# Editing a minibinder against a Sphingomonas DUF11 protein

The target is a DUF11 domain-containing protein from Sphingomonas, possibly just one domain of it. Its site offers a strand for backbone pairing, hydrophobic side chains and neighbouring loops. All structures and outcomes here are computed, with no measured affinities behind them.

Target sequence: MRAAWWIAATLLAATAAGAADLTITKSSTLVSDDLSLLNPRALPGAVVDYAITVRNPNPITTVVGTEVIADTIPPNVSLRVTDYGLPGSGPVEFADGNLLGLGLLGTGLSMRWTALNSTTDGIEFSNGTGWTYVPVPDAAGYDPRVRAIRVTLTGAHTTGTSYRLRFRTRIN

Starting binder, 73 residues: QQRVIELNSPPYFSYKDKDGKTYAEDLDTGEVYEFEDAEYDAETGKFVDADGNVVEPKEVLTAEEFLALLKAQ

In silico complex, binder last:
């Protein structure tokens, strides 16, 4: 028996005081093929990818520099802290230049990744207190103690351009 | 200038089956709520029916109880 189901994605757009008017979309995708046939409901072990897309709609006369994305991880969800994509690329994918969907027009922003324990790259983790937590992956690469990620994208965000961040989670 | 964007995940991850039932996992607790016909309203933090009325879950299960029910089918 197979049940049809939909991934519920709630758009959350939150800006801190002083933030520019950015267009922000957050969505989720259920990744595991096993769920489409054997387990149509939210279950422990389900793999869910989150995507955050950020577009700078401001006019060219407005300078938008470094962007910091802080995203909360619910307690019953584990972040995958091994590489999202290519080996050595880190747990957060940065997909630059989504203008026209071809990647030809980059934003001018960069995301730096070096290691889970780096204090100098652009990805930091919280276990509920501060941003100094160093994740410890389990056998499958997940850490249930991560409560938030903070991604710093340095440079200047070109008007009309977009990027996407993706990261992988597992429902506990 | 630098921009700081703070985002939250919705507290639920939900599905709707072909019969219109909604299943919502509370991502804080791991409990699973069953509704007959509901959508999550992020502005209010509540589940609503097609007319916009707040609805309560028909059933609340632990993740273990939910798995057991699925295995028994």
């Amino acid at each position: 028996m197979r049940a049809a189901w939909w991934i519920a994605a709630t758009l959350l757009a939150a800006t801190a005081a002083g933030a520019a008017d950015l267009t922000i979309t957050k969505s989720s995708t259920l990744v595991s093929d096993d769920l489409s046939l054997l387990n149509p409901r939210a279950l422990p072990g389900a793999v869910v990818d989150y995507a955050i897309t950020v577009r700078n709609p401001n006019p060219i006369t407005t300078v938008v520099g470094t962007e910091v994305i802080a995203d909360t991880i619910p307690p019953n969800v584990s972040l995958r802290v091994t590489d999202y994509g290519l080996p050595g690329s880190g747990p957060v994918e940065f997909a630059d230049g989504n203008l026209l969907g071809l990647g030809l027009l980059g934003t001018g922003l960069s995301m730096r990744w070096t290691a889970l324990n780096s204090t100098t790259d652009g990805i930091e983790f919280s276990n509920g207190t501060g941003w100094t937590y160093v994740p410890v992956p389990d056998a499958a690469g997940y850490d249930p103690r991560v409560r938030a990620i903070r991604v710093t994208l340095t440079g200047a965000h070109t008007t009309g351009t977009s990027y996407r961040l993706r990261f992988r989670t597992r429902i506990n | 200038q630098q921009r700081v964007i703070e985002l939250n995940s919705p507290p639920y991850f939900s599905y709707k089956d072909k019969d219109g039932k909604t299943y919502a996992e509370d991502l804080d607790t791991g409990e699973v709520y069953e509704f007959e016909d509901a959508e999550y309203d992020a502005e209010t933090g509540k589940f609503v029916d097609a007319d916009g009325n707040v609805v309560e879950p028909k059933e609340v299960l632990t993740a273990e109880e939910f798995l057991a029910l699925l295995k028994a089918q």

The binder's first strand begins paired with target Thr66 to Thr72, while its helix lies against target Arg41, Leu43 and Pro44. Each mutant of the binder is compared with the parent, the best design so far.

## p.Glu25Gln, p.Gly30Asn and p.Ala63Pro

Binder Glu25 hydrogen-bonds to target Asn76, Gly30 grazes that residue, and Ala63 rests on target Pro44. Is this mutant a better binder, worse or equivalent?

Equivalent, by prediction, so the parent stays. Gln25 and Asn30 make only glancing contacts and Pro63 none that lasts. New hydrogen bonds from the binder's backbone to target Asn76 may offset the losses.

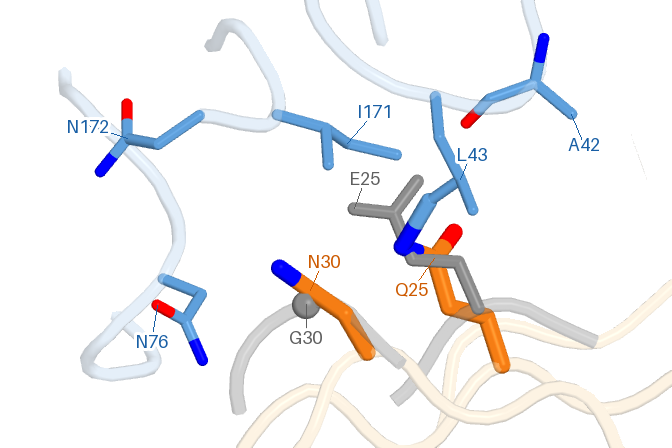
Edits p.Glu25Gln and p.Gly30Asn, old side chains gray and new orange, with target Ala42, Asn76 and Ile171 in blue. In every panel, a dashed line is a polar contact in that particular model; the text counts only contacts that most of the models share.

## p.Lys16Arg

Lys16, on the binder's second strand, brushes target Trp6. What does arginine mean for binding?

Predicted binding is enhanced, and this mutant becomes the parent. Arg16 has no lasting target contact, so the contacts leave the gain unexplained.

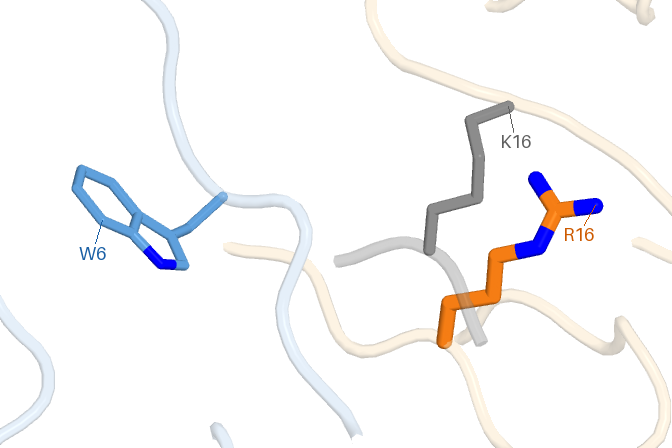
Edit p.Lys16Arg with target Trp6.

## p.Leu7Ile and p.Leu67Arg

Binder Leu7 lies against target Ile52 and Asp71, while helical Leu67 now lacks a steady partner. How do these edits rate?

Most likely beneficial, as modelled, and both are kept. Ile7 adds packing against target Ile69 and Ala70 but loses backbone pairing with Thr72. Binder Arg67 reaches target Pro44. Either edit could be responsible.

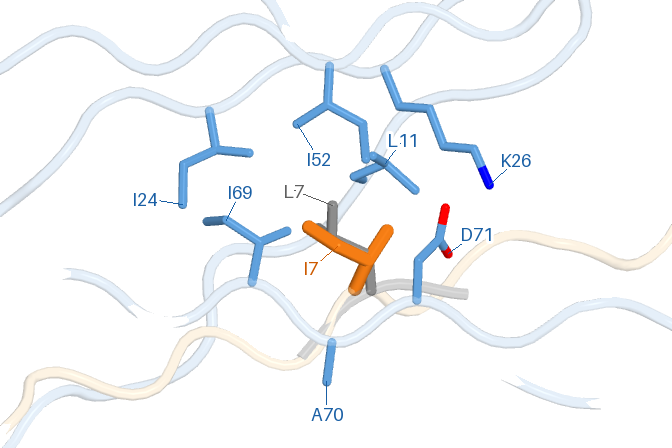
Edit p.Leu7Ile with target Ile52, Ile69 and Asp71.

## p.Asp17Glu and p.Leu70Val

Binder Asp17 skims target Arg2 and Ala4; Leu70, in the binder's helix, leans on target Arg41. Is the pair expected to enhance or reduce affinity?

It is expected to reduce it greatly, and the parent stays. No reliable pose emerges, so contacts cannot assign the blame.

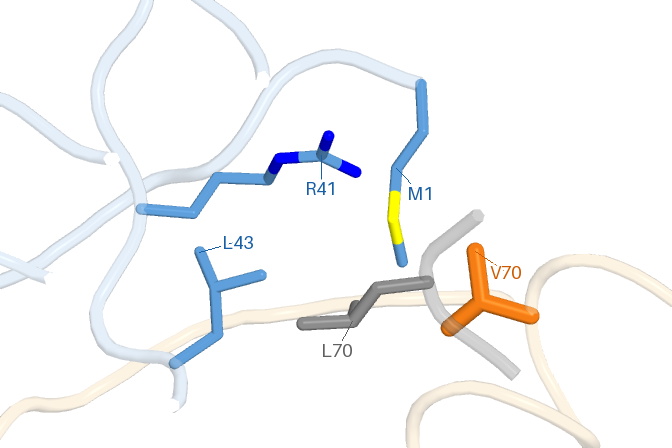
Edit p.Leu70Val, laid onto the parent's pose, with target Arg41 and Leu43.

## p.Ser14Glu and p.Leu27Lys

Binder Ser14 hydrogen-bonds to target Trp6, and the binder's loop residue Leu27 nestles among target Pro74, Val77 and Ile171. Better binder, worse or equivalent?

Far worse, the prediction says, and the pair is dropped. The binder cannot be placed confidently; a charge in that hydrophobic patch is a plausible cause.

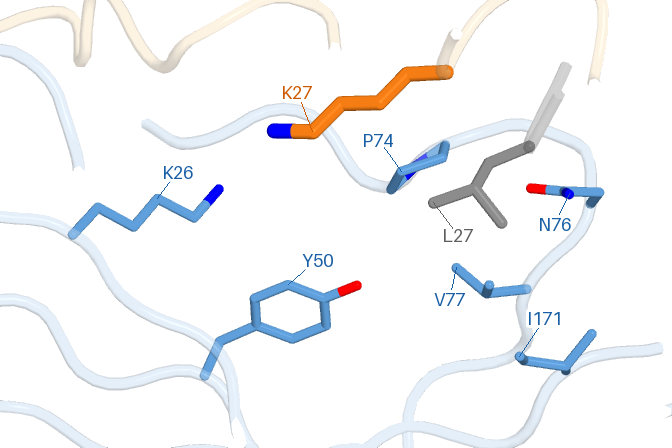
Edit p.Leu27Lys with target Pro74, Val77 and Ile171.

## p.Gln2Leu

Gln2, just before the binder's first strand, touches target Thr66 and Val68. How does leucine affect binding?

Computed binding is sharply reduced, so glutamine stays. There is no dependable pose to show why.

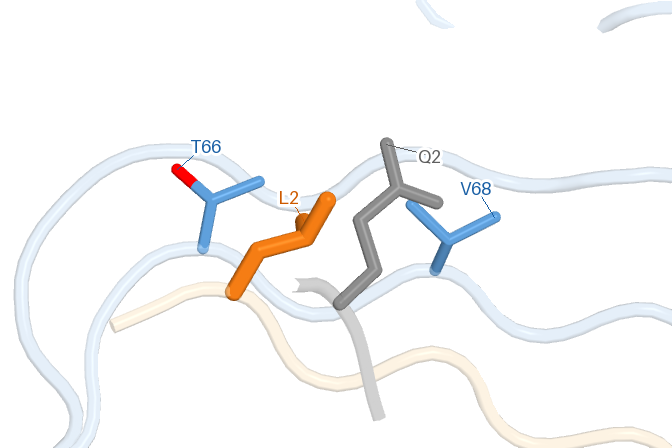
Edit p.Gln2Leu with target Thr66 and Val68.

## p.Asn8His

Asn8 ends the binder's first strand, grazing target Thr10 and Leu11. How does histidine rate?

Most likely harmful to predicted binding, and it is not kept. His8 only brushes target Leu12 and Thr72. Binder Ile7 and Leu70 gain contacts, so the cause is unclear.

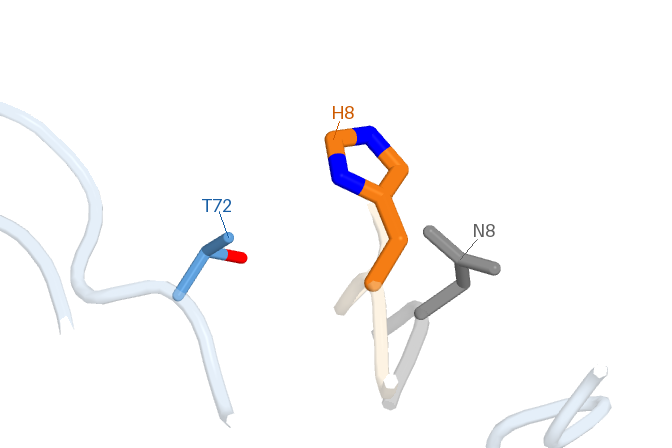
Edit p.Asn8His with target Thr72.

## p.Asp28Phe and p.Ala63Leu

Binder Asp28 sits in a loop against target Pro75, and binder Ala63 skims target Pro44. Should larger hydrophobic residues raise or lower affinity?

They are expected to lower it greatly, and the parent stands. No trustworthy pose results. Added bulk at either position might obstruct the fit.

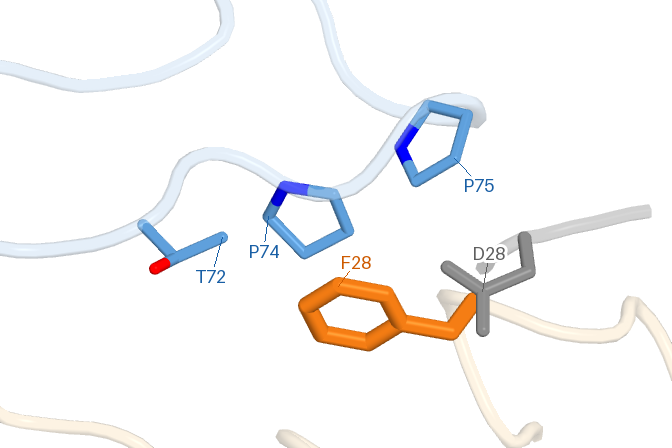
Edit p.Asp28Phe with target Pro74 and Pro75.

## p.Phe13Ile, p.Tyr15Gln and p.Leu70Ile

On the binder's second strand, Phe13 contacts target Leu30, Val48 and Ile171, while Tyr15 grazes target Ala4. Binder Leu70 meets target Arg41. Better, worse or equivalent?

Better, as computed, and all three carry forward. Ile13 fits against target Ala42 and Val48, and Ile70 keeps its partner. Gln15 touches target Leu30 and hydrogen-bonds to Arg41 and the Pro40 backbone. Its amide may anchor that loop, though no edit is isolated.

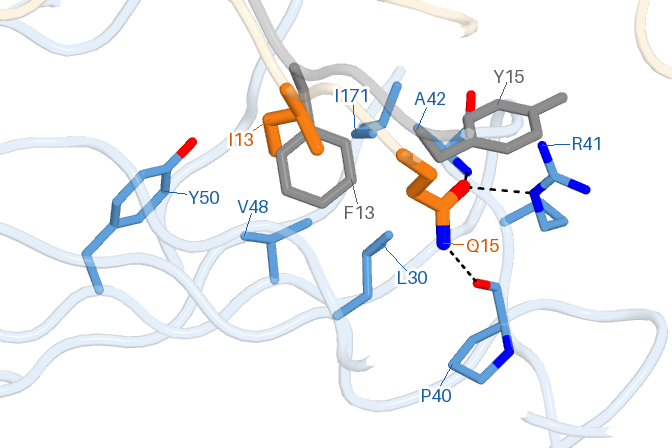
Edits p.Phe13Ile and p.Tyr15Gln with target Pro40, Arg41 and Val48.

## p.Ser14Glu

Binder Ser14 now just brushes target Ala9. What does glutamate alone do to binding?

Predicted binding is essentially unaltered, and the parent stays. Glu14 finds no steady partner. This points to p.Leu27Lys as the cause of the earlier loss, although the parent has since changed.

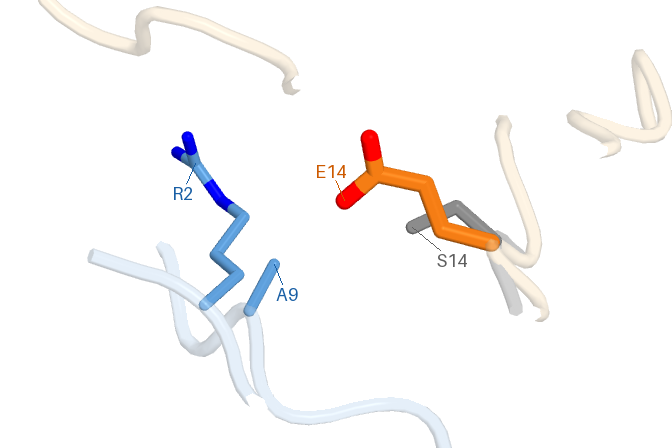
Edit p.Ser14Glu with target Arg2 and Ala9.

## p.Ile7Leu and p.Asn8His

Binder Ile7 contacts target Ile52, Ile69 and Asp71, and binder Asn8 bonds through its backbone to target Thr15. How does this pair rate?

Most likely harmful, by prediction, and neither is kept. The pose shifts, Leu7 trades target Ile69 for Ile24, and His8 makes only light contacts. Losing the Thr15 bonds and binder Arg3's salt bridge to target Asp21 may contribute.

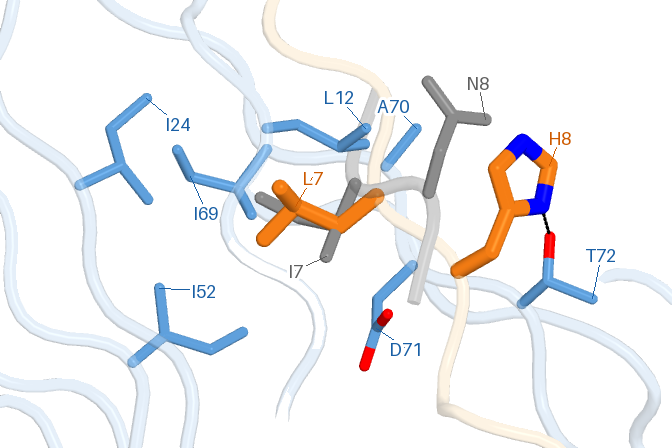
Edits p.Ile7Leu and p.Asn8His with target Ile24, Ile69 and Thr72.

## p.Val4Phe and p.Gly30Tyr

Val4, on the binder's first strand, skims target Ala17, Gly18 and Val68; Gly30, on its fourth, skims target Asn76. Are aromatic rings expected to enhance or reduce affinity?

They are expected to enhance it, and both join the parent. Phe4 rests on target Val68. Tyr30 lies against target Pro44 and Asn76 and hydrogen-bonds to the Asn172 backbone. Either ring may fill previously unused space.

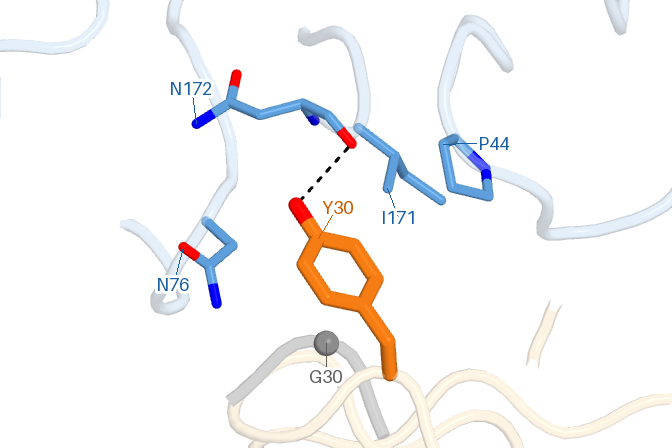
Edit p.Gly30Tyr with target Pro44, Asn76 and Asn172.

## p.Asn8His, p.Glu25Leu, p.Asp28Lys and p.Glu34Val

Binder Asn8 now hydrogen-bonds to target Thr72, Glu25 touches target Ala42, and Asp28 meets target Pro75 and Asn76. Binder Glu34 has no steady contact. Better, worse or equivalent?

Better in the prediction, and all four are kept. His8 retains the hydrogen bond and packs against target Leu11 and Thr72. Leu25 adds target Ile171, Lys28 keeps target Pro75, and Val34 remains unengaged. Leucine plausibly suits its nonpolar neighbours better than glutamate, but credit cannot be divided.

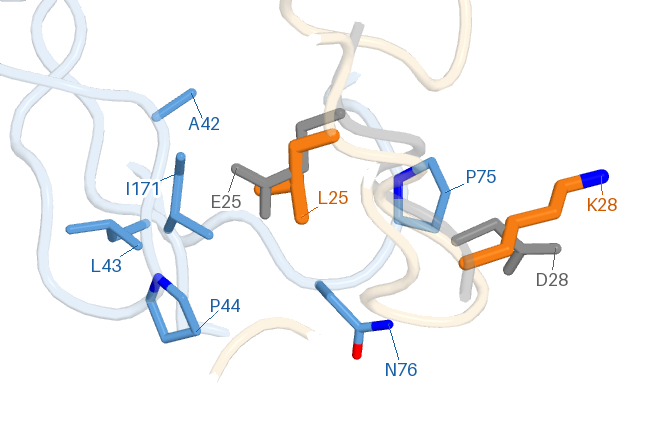
Edits p.Glu25Leu and p.Asp28Lys with target Ala42, Pro75 and Ile171.

## p.Gln2Ile, p.Phe66Tyr and p.Arg67Ile

Binder Gln2 touches target Thr66. In the binder's helix, Phe66 covers target Arg41 and Leu43, while Arg67 meets target Leu43 and hydrogen-bonds to the Pro44 backbone. What happens to binding?

Modelled binding is about unaltered, so the parent stays. The pose shifts, yet Ile2 and Tyr66 keep the same partners. Ile67 exchanges the hydrogen bond for contact with target Leu35, perhaps an even trade.

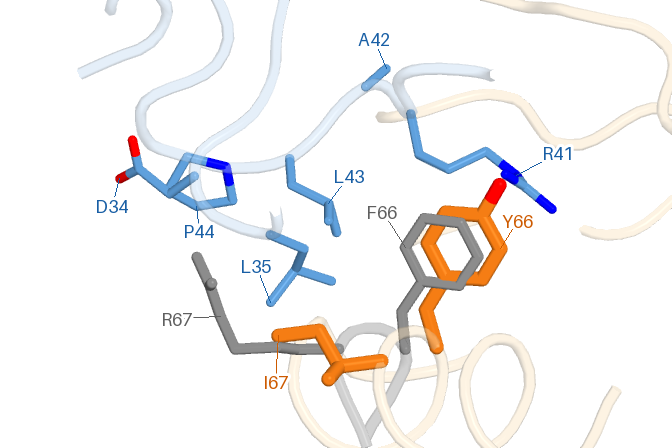
Edits p.Phe66Tyr and p.Arg67Ile with target Leu35, Arg41 and Leu43.

## p.Ile7Leu and p.Arg16Lys

Binder Ile7 still contacts target Ile52, Ile69 and Asp71, and binder Arg16 grazes target Trp6. How does restoring both starting residues rate?

Most likely neutral, as computed, and the parent stands. Leu7 keeps those contacts and adds target Leu12 and Ile24; Lys16 holds nothing steadily. Preferences here seem to depend on the surrounding design.

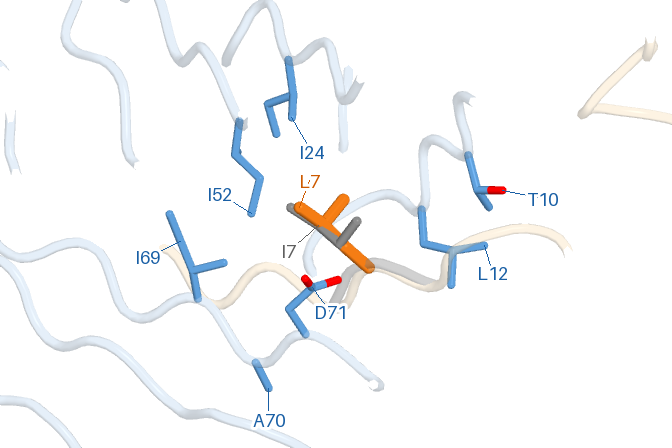
Edit p.Ile7Leu with target Leu12, Ile24 and Ile69.

## p.Gln2Ile

Binder Gln2 rests on target Thr66. Should isoleucine alone enhance or reduce affinity?

It is expected to do neither, and glutamine stays. Ile2 keeps the same contact. Hydrophobicity alone therefore seems unable to explain leucine's result in an earlier parent.

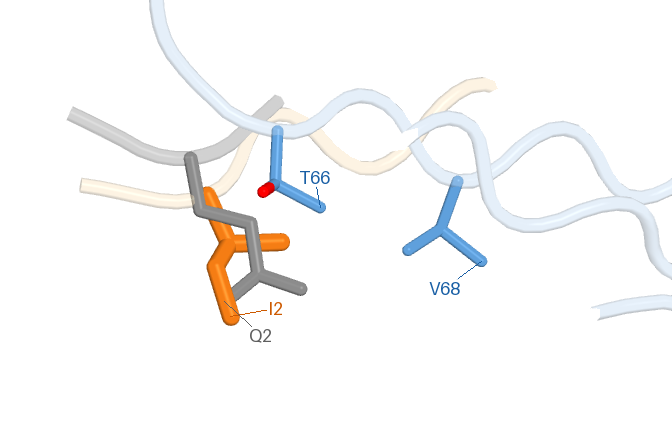
Edit p.Gln2Ile with target Thr66 and Val68.

## p.Asp17Ala and p.Arg67Tyr

Binder Asp17 now forms a salt bridge with target Arg41, while binder Arg67 holds target Leu43 and the Pro44 backbone. Better, worse or equivalent?

Far worse, by prediction, and both are dropped. Ala17 only grazes target Trp5, and Tyr67 moves to target Asn39 and Pro40. In the shifted pose, binder Gln15 loses its bond to target Pro40. Removing polar anchors probably loosens the hold on this loop.

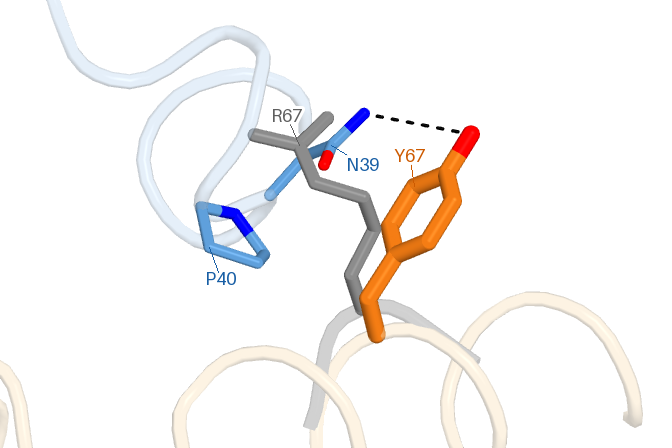
Edit p.Arg67Tyr, with the old binder laid onto the new pose, beside target Asn39 and Pro40.

## p.Arg3Tyr, p.Asp17Asn and p.Ile70Lys

Binder Arg3 contacts target Leu22 and Val64, Asp17 pairs with target Arg41, and Ile70 touches target Leu35, Arg41 and Leu43. What is the consequence for binding?

Predicted binding is reduced, and the parent stays. Tyr3 preserves the strand pairing, but Asn17 loses the salt bridge and Lys70 the packing. New bonds from the helix backbone to target Arg41 apparently fail to compensate.

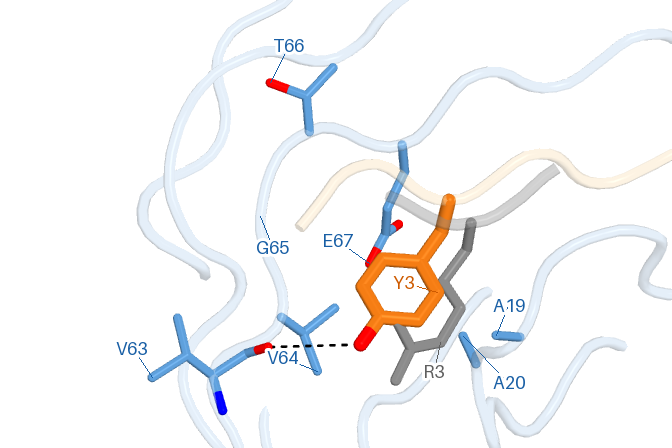
Edit p.Arg3Tyr with target Ala20, Val63 and Val64.

## What this target wants from a binder

The best design is the mutant that adds p.Asn8His, p.Glu25Leu, p.Asp28Lys and p.Glu34Val. It inherits p.Val4Phe, p.Leu7Ile, p.Phe13Ile, p.Tyr15Gln, p.Lys16Arg, p.Gly30Tyr, p.Leu67Arg and p.Leu70Ile. It is predicted to bind far better than the start, with a confidently modelled interface.

Final binder: QQRFIEIHSPPYISQRDKDGKTYALDLKTYEVYVFEDAEYDAETGKFVDADGNVVEPKEVLTAEEFRALIKAQ

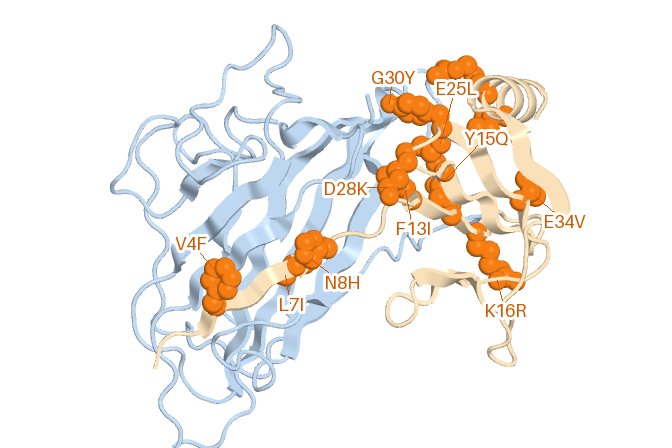
The final complex, target pale blue and binder pale orange, with side chains that differ from the start as orange spheres.

The predictions favor backbone pairing from binder positions 3, 5 and 7 to target Thr66, Val68, Ala70 and Thr72, with aliphatic side chains at 5 and 7. They also favor aliphatic residues at binder 13, 25 and 27 around target Ile171, and aromatic rings at binder 4 and 30, tested only together.

Around target Arg41 to Pro44, they favor mixed chemistry on the binder: hydrogen bonds from Gln15 and Arg67, a salt bridge from Asp17, an aromatic residue at 66, and leucine or isoleucine at 70.

They disfavor lysine at binder 27 and leucine at 2. Every mutant replacing Asp17 fares worse, though each carries other edits, as does the one enlarging 28 and 63 together. Histidine at 8 is unfavorable alone yet appears in the best design, so each preference needs rechecking when the parent changes.